The target is a BolA family transcriptional regulator: MPHDPLPPTGPVAARLQQKLLAAFAPAEVIVQDDSAKHAGHAGAPAGGESHFSVVVISPQFEGLSRVDRQRRINTVLADELAGPVHALALMARTPAEVGG

The starting nanobody, numbered sequentially rather than by an antibody scheme: QVQLQESGGGLVQPGGSLRLSCAASGLTIYENAIGWFRQAPGKEREFVAMIIAFFDRTDYADSVKGRFTISRDNGKNTVYLQMDSLKPEDTAVYYCAASSQLRRGLTDPAKYSSWGQGTQVTVSS

Co-folded model of the target and the binder:
Amino acid sequence: MPHDPLPPTGPVAARLQQKLLAAFAPAEVIVQDDSAKHAGHAGAPAGGESHFSVVVISPQFEGLSRVDRQRRINTVLADELAGPVHALALMARTPAEVGG
Amino acid sequence: QVQLQESGGGLVQPGGSLRLSCAASGLTIYENAIGWFRQAPGKEREFVAMIIAFFDRTDYADSVKGRFTISRDNGKNTVYLQMDSLKPEDTAVYYCAASSQLRRGLTDPAKYSSWGQGTQVTVSS
């Protein structure tokens, strides 16, 4: 898969992808910026890149609960969650769980 | 065990509407790609529409764009295909299918590992 059909669209998305690929190698990571769905008129952050949906597929999740997987991902992304990322939907799977 | 069960097929006049349902068990539609395919007599199974609920992404075959709408209800673990402005050419058995691959353009039936038994849609005067 030389190209993900959902490539990163901006600098925050690119950093999320880079950090997750490094932390959970070997990994497949899909990052989608959902901020357009929350760009309802008043109150939306001006620059976008505040709401993301992220899939991480890694054998490092083997034996871990969904909560523990989320905790590991949140730890890796702590700076972004404390800063520009207001909402993050996560799906963390092993390769076996996705039909490998 | 994964099971997909289609319903809502039937006989309808040209210009009419039908709503197909695909109820899933053994997987969650939120965590999978769900596609609709159709097969008319003597033809190969062809892609109709797909949804990746986790990303809120949909794709449609060109022949149905603007007439068909795929949607989901995560709470009922069900995907729907609203079919409007039906034409005789839409006559086929409609199948829902599931894939754990979460990629756009998942139009190849070989990428879907679980299939329903199908529901007949007939558009005739």
């Amino acid at each position: 898969m030389p190209h993900d059909p959902l490539p990163p669209t901006g600098p925050v998305a690119a950093r999320l992808q880079q950090k997750l690929l490094a932390a959970f190698a070997p990994a497949e990571v899909i990052v989608q910026d959902d901020s357009a769905k929350h760009a309802g008129h008043a109150g939306a952050p001006a620059g976008g890149e505040s709401h993301f949906s992220v899939v991480v597929i890694s054998p490092q999740f083997e034996g871990l609960s969904r909560v523990d997987r989320q905790r590991r991902i949140n730890t890796v992304l702590a700076d972004e969650l404390a800063g520009p990322v207001h909402a993050l939907a996560l799906m963390a799977r092993t390769p076996a769980e996705v039909g490998g | 065990q994964v099971q997909l069960q289609e319903s809502g097929g039937g006989l309808v006049q040209p210009g009419g509407s039908l709503r197909l349902s695909c109820a899933a068990s053994g997987l969650t539609i939120y965590e999978n790609a769900i596609g609709w395919f159709r097969q008319a007599p003597g033809k190969e199974r062809e892609f109709v529409a797909m949804i990746i609920a986790f990303f809120d992404r949909t794709d449609y075959a060109d022949s149905v764009k603007g007439r068909f709408t795929i949607s989901r209800d995560n709470g009922k673990n069900t995907v729907y295909l609203q079919m409007d402005s039906l034409k005789p050419e839409d006559t086929a058995v409609y199948y829902c299918a599931a894939s754990s691959q979460l990629r756009r353009g998942l139009t190849d039936p070989a990428k879907y590992s679980s299939w329903g038994q199908g529901t007949q849609v007939t558009v005739s005067s």

All structures and effects come from comparing computer-predicted interfaces, not from measurements.

The first candidate, L102M+R104M in the binder's CDR3, is expected to make no real difference. M102 rests on target M91 just as the leucine does, exchanging one flexible nonpolar side chain for another. M104 lies against target H3 and D4, whereas the arginine only grazes P5. These added contacts bring no evident benefit, and the starting design remains the baseline.

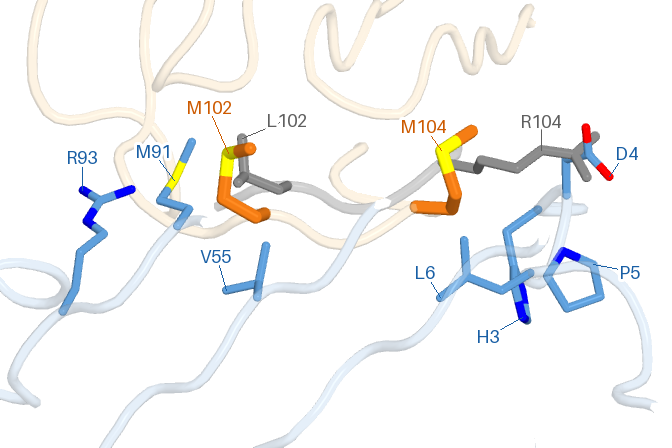
L102M+R104M near target H3, D4, P5 and M91, with old side chains in gray, new ones in orange and target residues in blue. The close-ups each come from a single predicted structure, whose polar contacts are dashed; some don't hold up in repeat predictions, and the text doesn't count them.

The calculation is indifferent to S100T, also in CDR3. Serine and threonine both sit against V98, in a target helix, and hydrogen bond to its backbone. The extra methyl group seems tolerated but unproductive, so S100 stays.

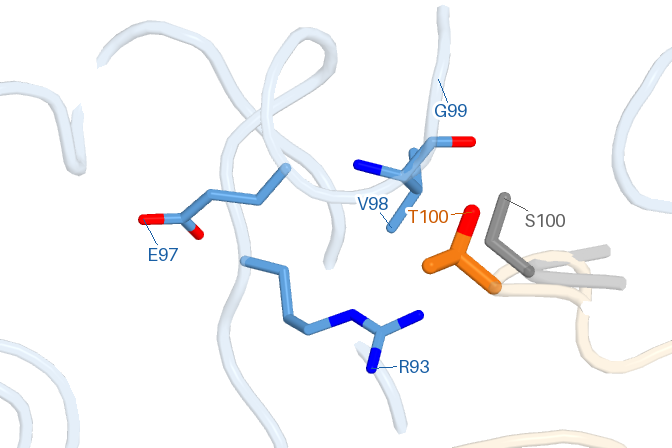
S100T beside target R93, E97, V98 and G99.

E31D+F54I, spanning CDR1 and CDR2, is strongly disfavored. In the baseline, binder E31 forms salt bridges with target R66 and R93, while F54 covers two target strands, at S53 to V55 and A89 to M91. The candidate cannot be placed reliably on the target. A shorter acid may fall short of the arginines, and isoleucine lacks the ring's broad face, but the two effects cannot be separated.

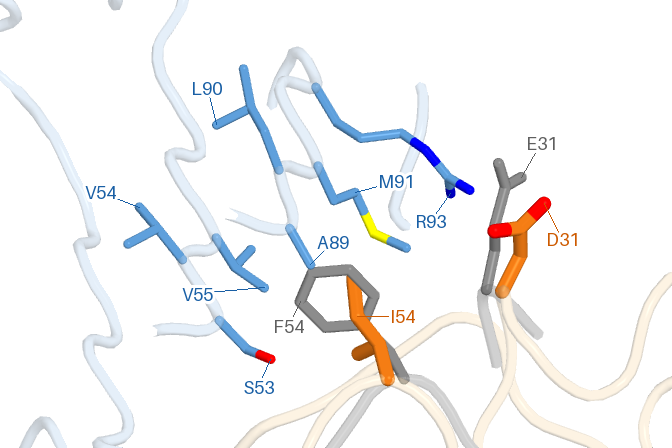
E31D+F54I with target S53 to V55, A89 to M91 and R93.

F55E+D56G in CDR2 is expected to hurt badly. Binder F55 normally lies across target I30, Q32, S53 and V55, and D56 pairs with the charge of target K37. No dependable binding geometry emerges for the candidate. Placing a carboxylate on a partly nonpolar surface and removing a salt bridge are both plausible costs.

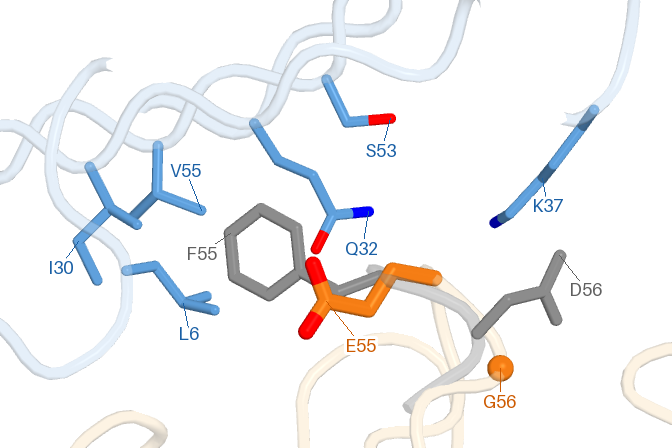
F55E+D56G laid onto the earlier design's pose, near target I30, Q32, K37 and V55.

R57S+L102P is favored by the calculation and becomes the baseline. In CDR2, S57 gives up the arginine's hydrogen bond to target Q32. In CDR3, P102 meets target V55, I57 and V98 in place of the leucine's partner, M91. Proline may suit this hydrophobic patch while also stiffening the loop, although neither mutation is tested alone.

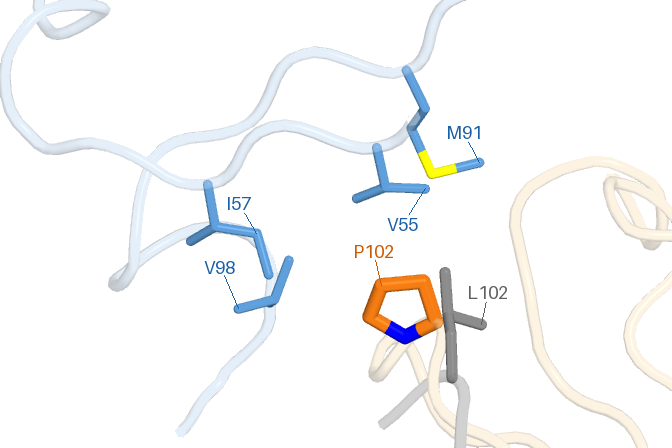
L102P among target V55, I57, M91 and V98.

F55N is expected to hurt. The asparagine keeps a backbone hydrogen bond to target Q32 and still leans on that residue, but the ring's contacts with I30, S53 and V55 disappear. Binder S57 gains a hydrogen bond to Q32, which apparently cannot make up for leaving the nonpolar strand surface uncovered.

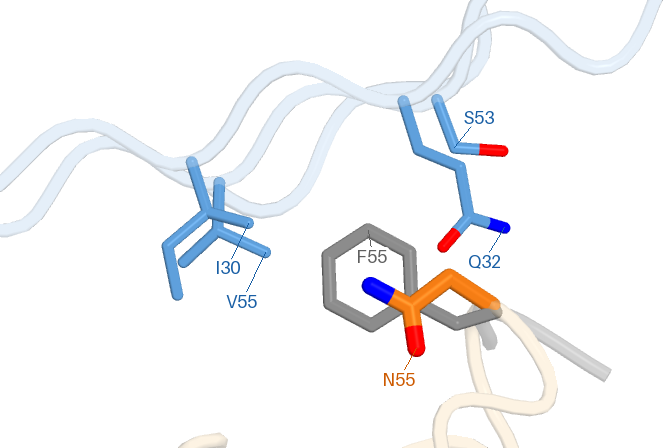
F55N facing target I30, Q32, S53 and V55.

At the neighboring position, D56F is disfavored. The phenylalanine lies against target K37, which the aspartate only brushes in this baseline. Closer contact need not mean better recognition: an acid near a lysine probably offers an electrostatic attraction that the ring does not match.

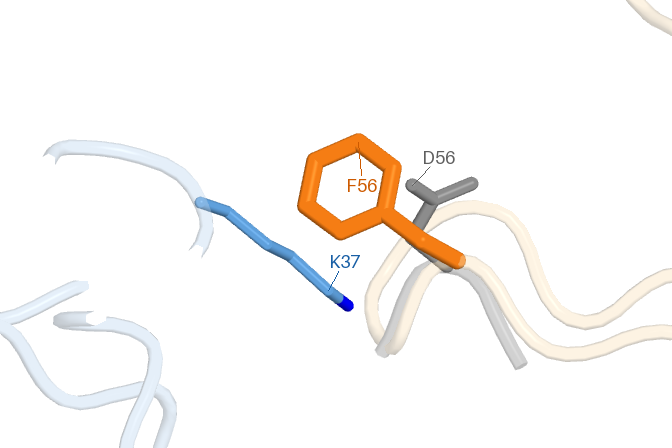
D56F next to target K37.

The calculation heavily disfavors F54S+D56W and finds no convincing way to seat it. Serine removes the ring that spans the target strands around V54 and L90, while tryptophan puts bulk in place of the acid near target K37. Either could be responsible, and an aromatic residue two positions along evidently does not rescue the pair.

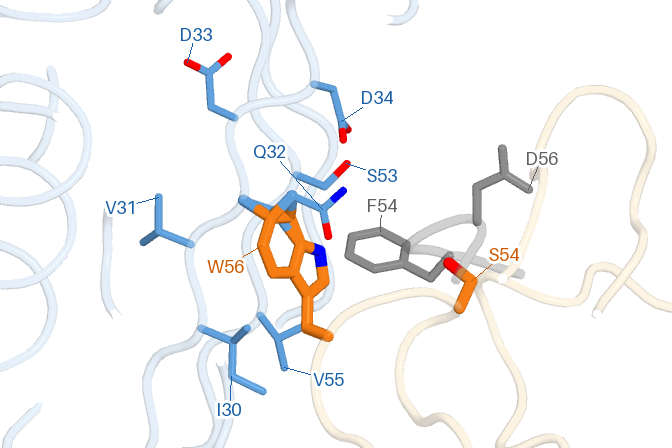
F54S+D56W with target I30 to D34, S53 and V55.

Q101D+G105P in CDR3 is expected to help, and both mutations join the baseline. D101 settles against target V98, which the glutamine only skims, and P105 makes glancing contact with target P2 and H3. Binder R103 takes over from P102 in touching target I57. With so little new direct contact, a better loop shape is a reasonable inference, though the credit cannot be divided.

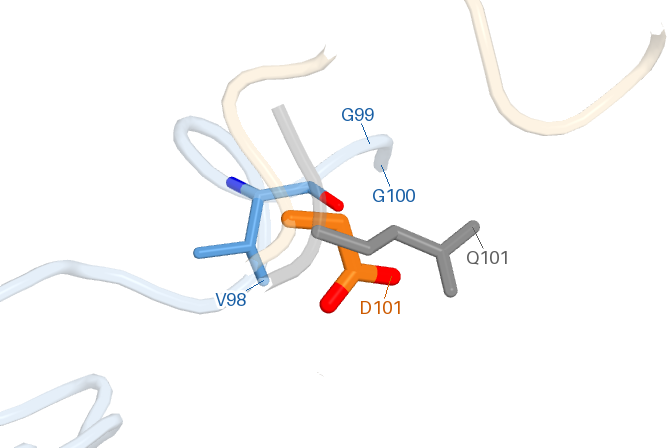
Q101D beside target V98, G99 and G100.

F55H+D56Y is disfavored by a wide margin. H55 adds hydrogen bonding to target Q32 and K37 but loses the contacts with I30 and V55. Y56 scarcely reaches K37, with which the aspartate forms a salt bridge in this baseline. The added polar bonds seem a poor trade for hydrophobic cover and charge pairing together.

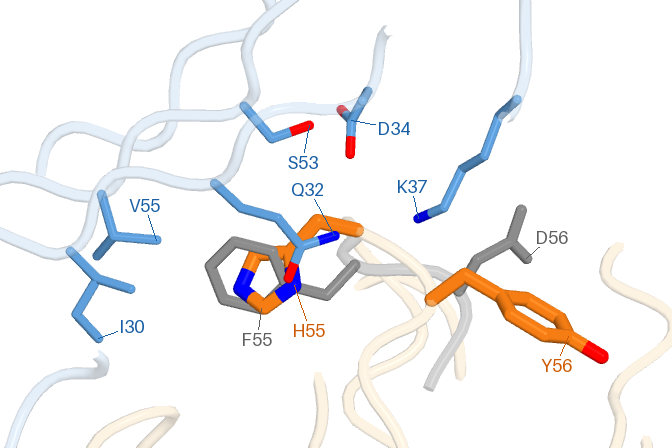
F55H+D56Y near target I30, Q32, K37, S53 and V55.

The CDR3 candidate D101Y+P105V is expected to hurt. Y101 still rests on target V98, and V105 has no consistent partner. Nearby, binder R103 no longer lies closely against target E28 and I57, although P102 regains I57. This suggests that one or both mutated positions help to place their neighbors.

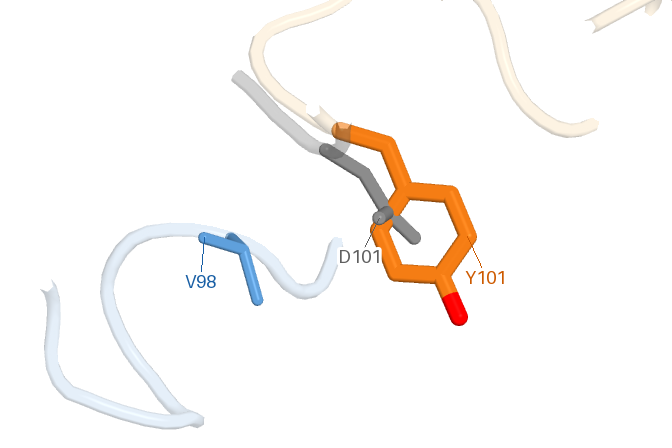
D101Y against target V98.

The calculation favors F55L, which is carried into the baseline. Leucine keeps the contacts with target I30, Q32 and V55 and the backbone hydrogen bond to Q32, giving up only S53. In CDR3, P102 regains target I57, S100 adds a backbone hydrogen bond to target R93, and R103 bonds to the backbone of target G100. The site appears to need hydrophobicity rather than aromaticity, and the smaller side chain may let the other loop sit better.

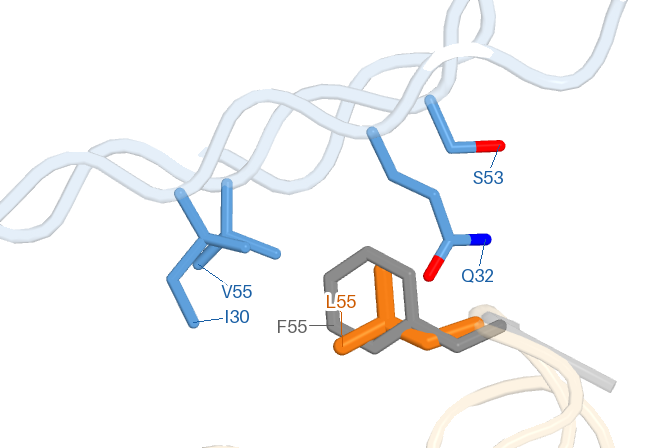
F55L over target I30, Q32, S53 and V55.

L55W+R103G is expected to hurt severely, and its position on the target is left uncertain. Tryptophan may be too large for the space that leucine fills. Glycine removes an arginine that forms a salt bridge with target E28, lies on I57 and reaches the G100 backbone. Either mutation could account for the result.

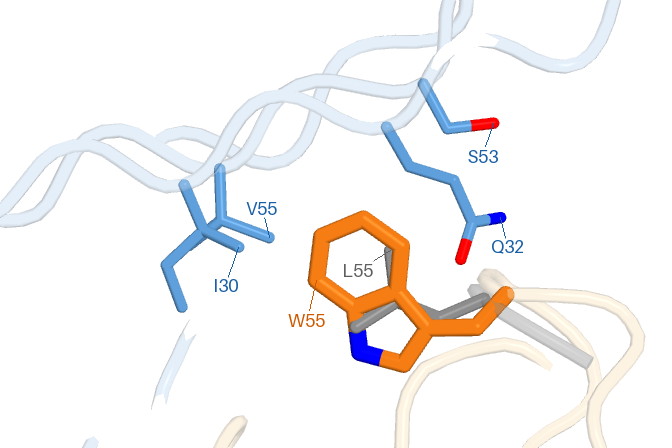
L55W with target I30, Q32, S53 and V55.

F54M+D101Y is strongly disfavored. Of the two-strand surface covered by binder F54, methionine retains only target M91. Y101 stays on target V98, but P102 slips off M91 and R103 loosens against E28 and I57. Loss of the flat ring is a likely cost, though D101Y, also present in an earlier disfavored candidate, may contribute.

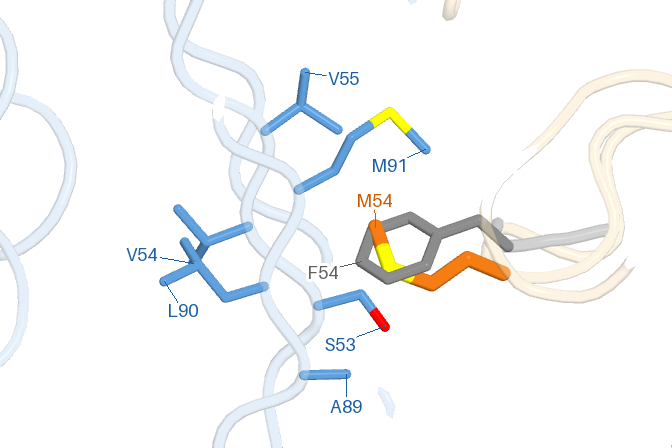
F54M above target S53 to V55 and A89 to M91.

For L55F+D101N, the calculation is unfavorable. The restored phenylalanine recovers its contact with target S53 and a backbone hydrogen bond to K37, while N101 hardly meets V98. Binder P102 loses target M91, and R103 loses I57. Since the candidate reverses a favored mutation, it cannot show whether the charge at position 101 matters.

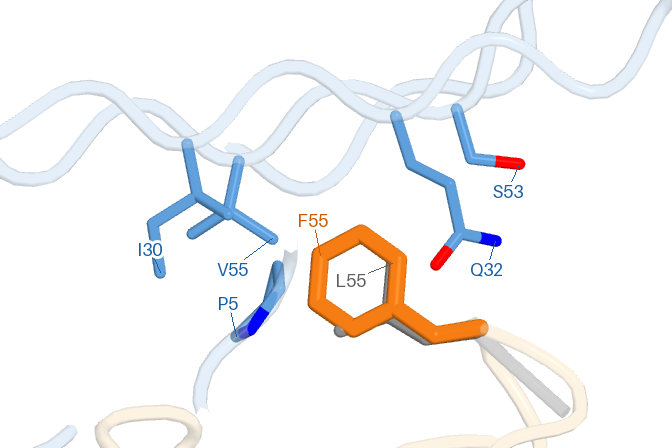
L55F near target P5, I30, Q32, S53 and V55.

D101I alone is expected to hurt a great deal. Despite being hydrophobic, isoleucine makes only marginal contact with target V98. The disturbance spreads: binder R103 loses target I57 and its bond to the G100 backbone, and L55 loses target I30. The aspartate probably supports a CDR3 arrangement that a nonpolar, beta-branched residue cannot.

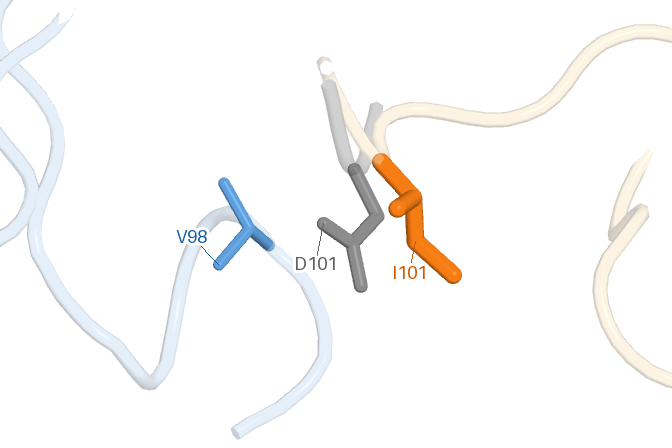
D101I beside target V98.

The best design overall carries F55L+R57S+Q101D+L102P+G105P. It is strongly favored over the starting nanobody, and its interface is predicted with confidence.

Its sequence is: QVQLQESGGGLVQPGGSLRLSCAASGLTIYENAIGWFRQAPGKEREFVAMIIAFLDSTDYADSVKGRFTISRDNGKNTVYLQMDSLKPEDTAVYYCAASSDPRRPLTDPAKYSSWGQGTQVTVSS

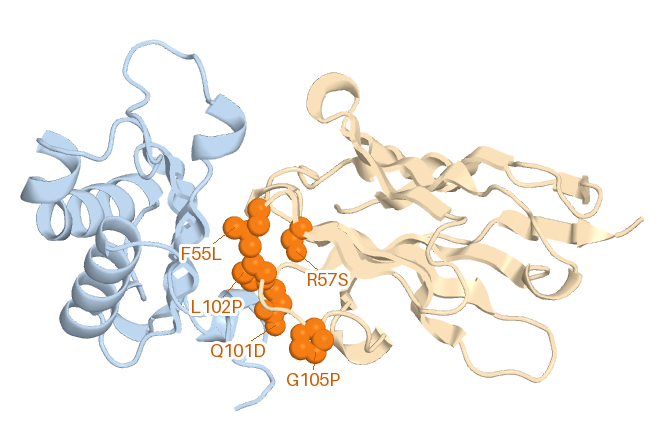
The final complex, with the target in pale blue, the binder in pale orange and side chains that differ from the start as orange spheres.

The predictions favor a binder that covers this target's strands with nonpolar side chains and meets the surrounding charges with opposite ones. In CDR2, that means phenylalanine at 54, spread over target S53 to V55 and A89 to M91, and a medium-sized hydrophobic residue at 55 against target I30 and V55, with leucine preferred to phenylalanine. The modelled charge pairs are binder E31 with target R66, D56 with target K37, and R103 with target E28.

In CDR3, the favored arrangement has serine at 100, where threonine also appears tolerated, aspartate at 101 against target V98, and proline at 102 on target I57, M91 and V98. S57 and P105 belong to favored pairs of mutations but make little direct contact, so their own contributions are unknown.

The predictions argue against polar or charged residues at 55, an aromatic ring in place of D56, and isoleucine at 101. Every candidate that replaces F54, shortens E31 or removes R103 is also strongly disfavored, though always with a second mutation present. Extra contacts alone are a poor guide: the favored candidates keep the hydrophobic cover and the complementary charges together.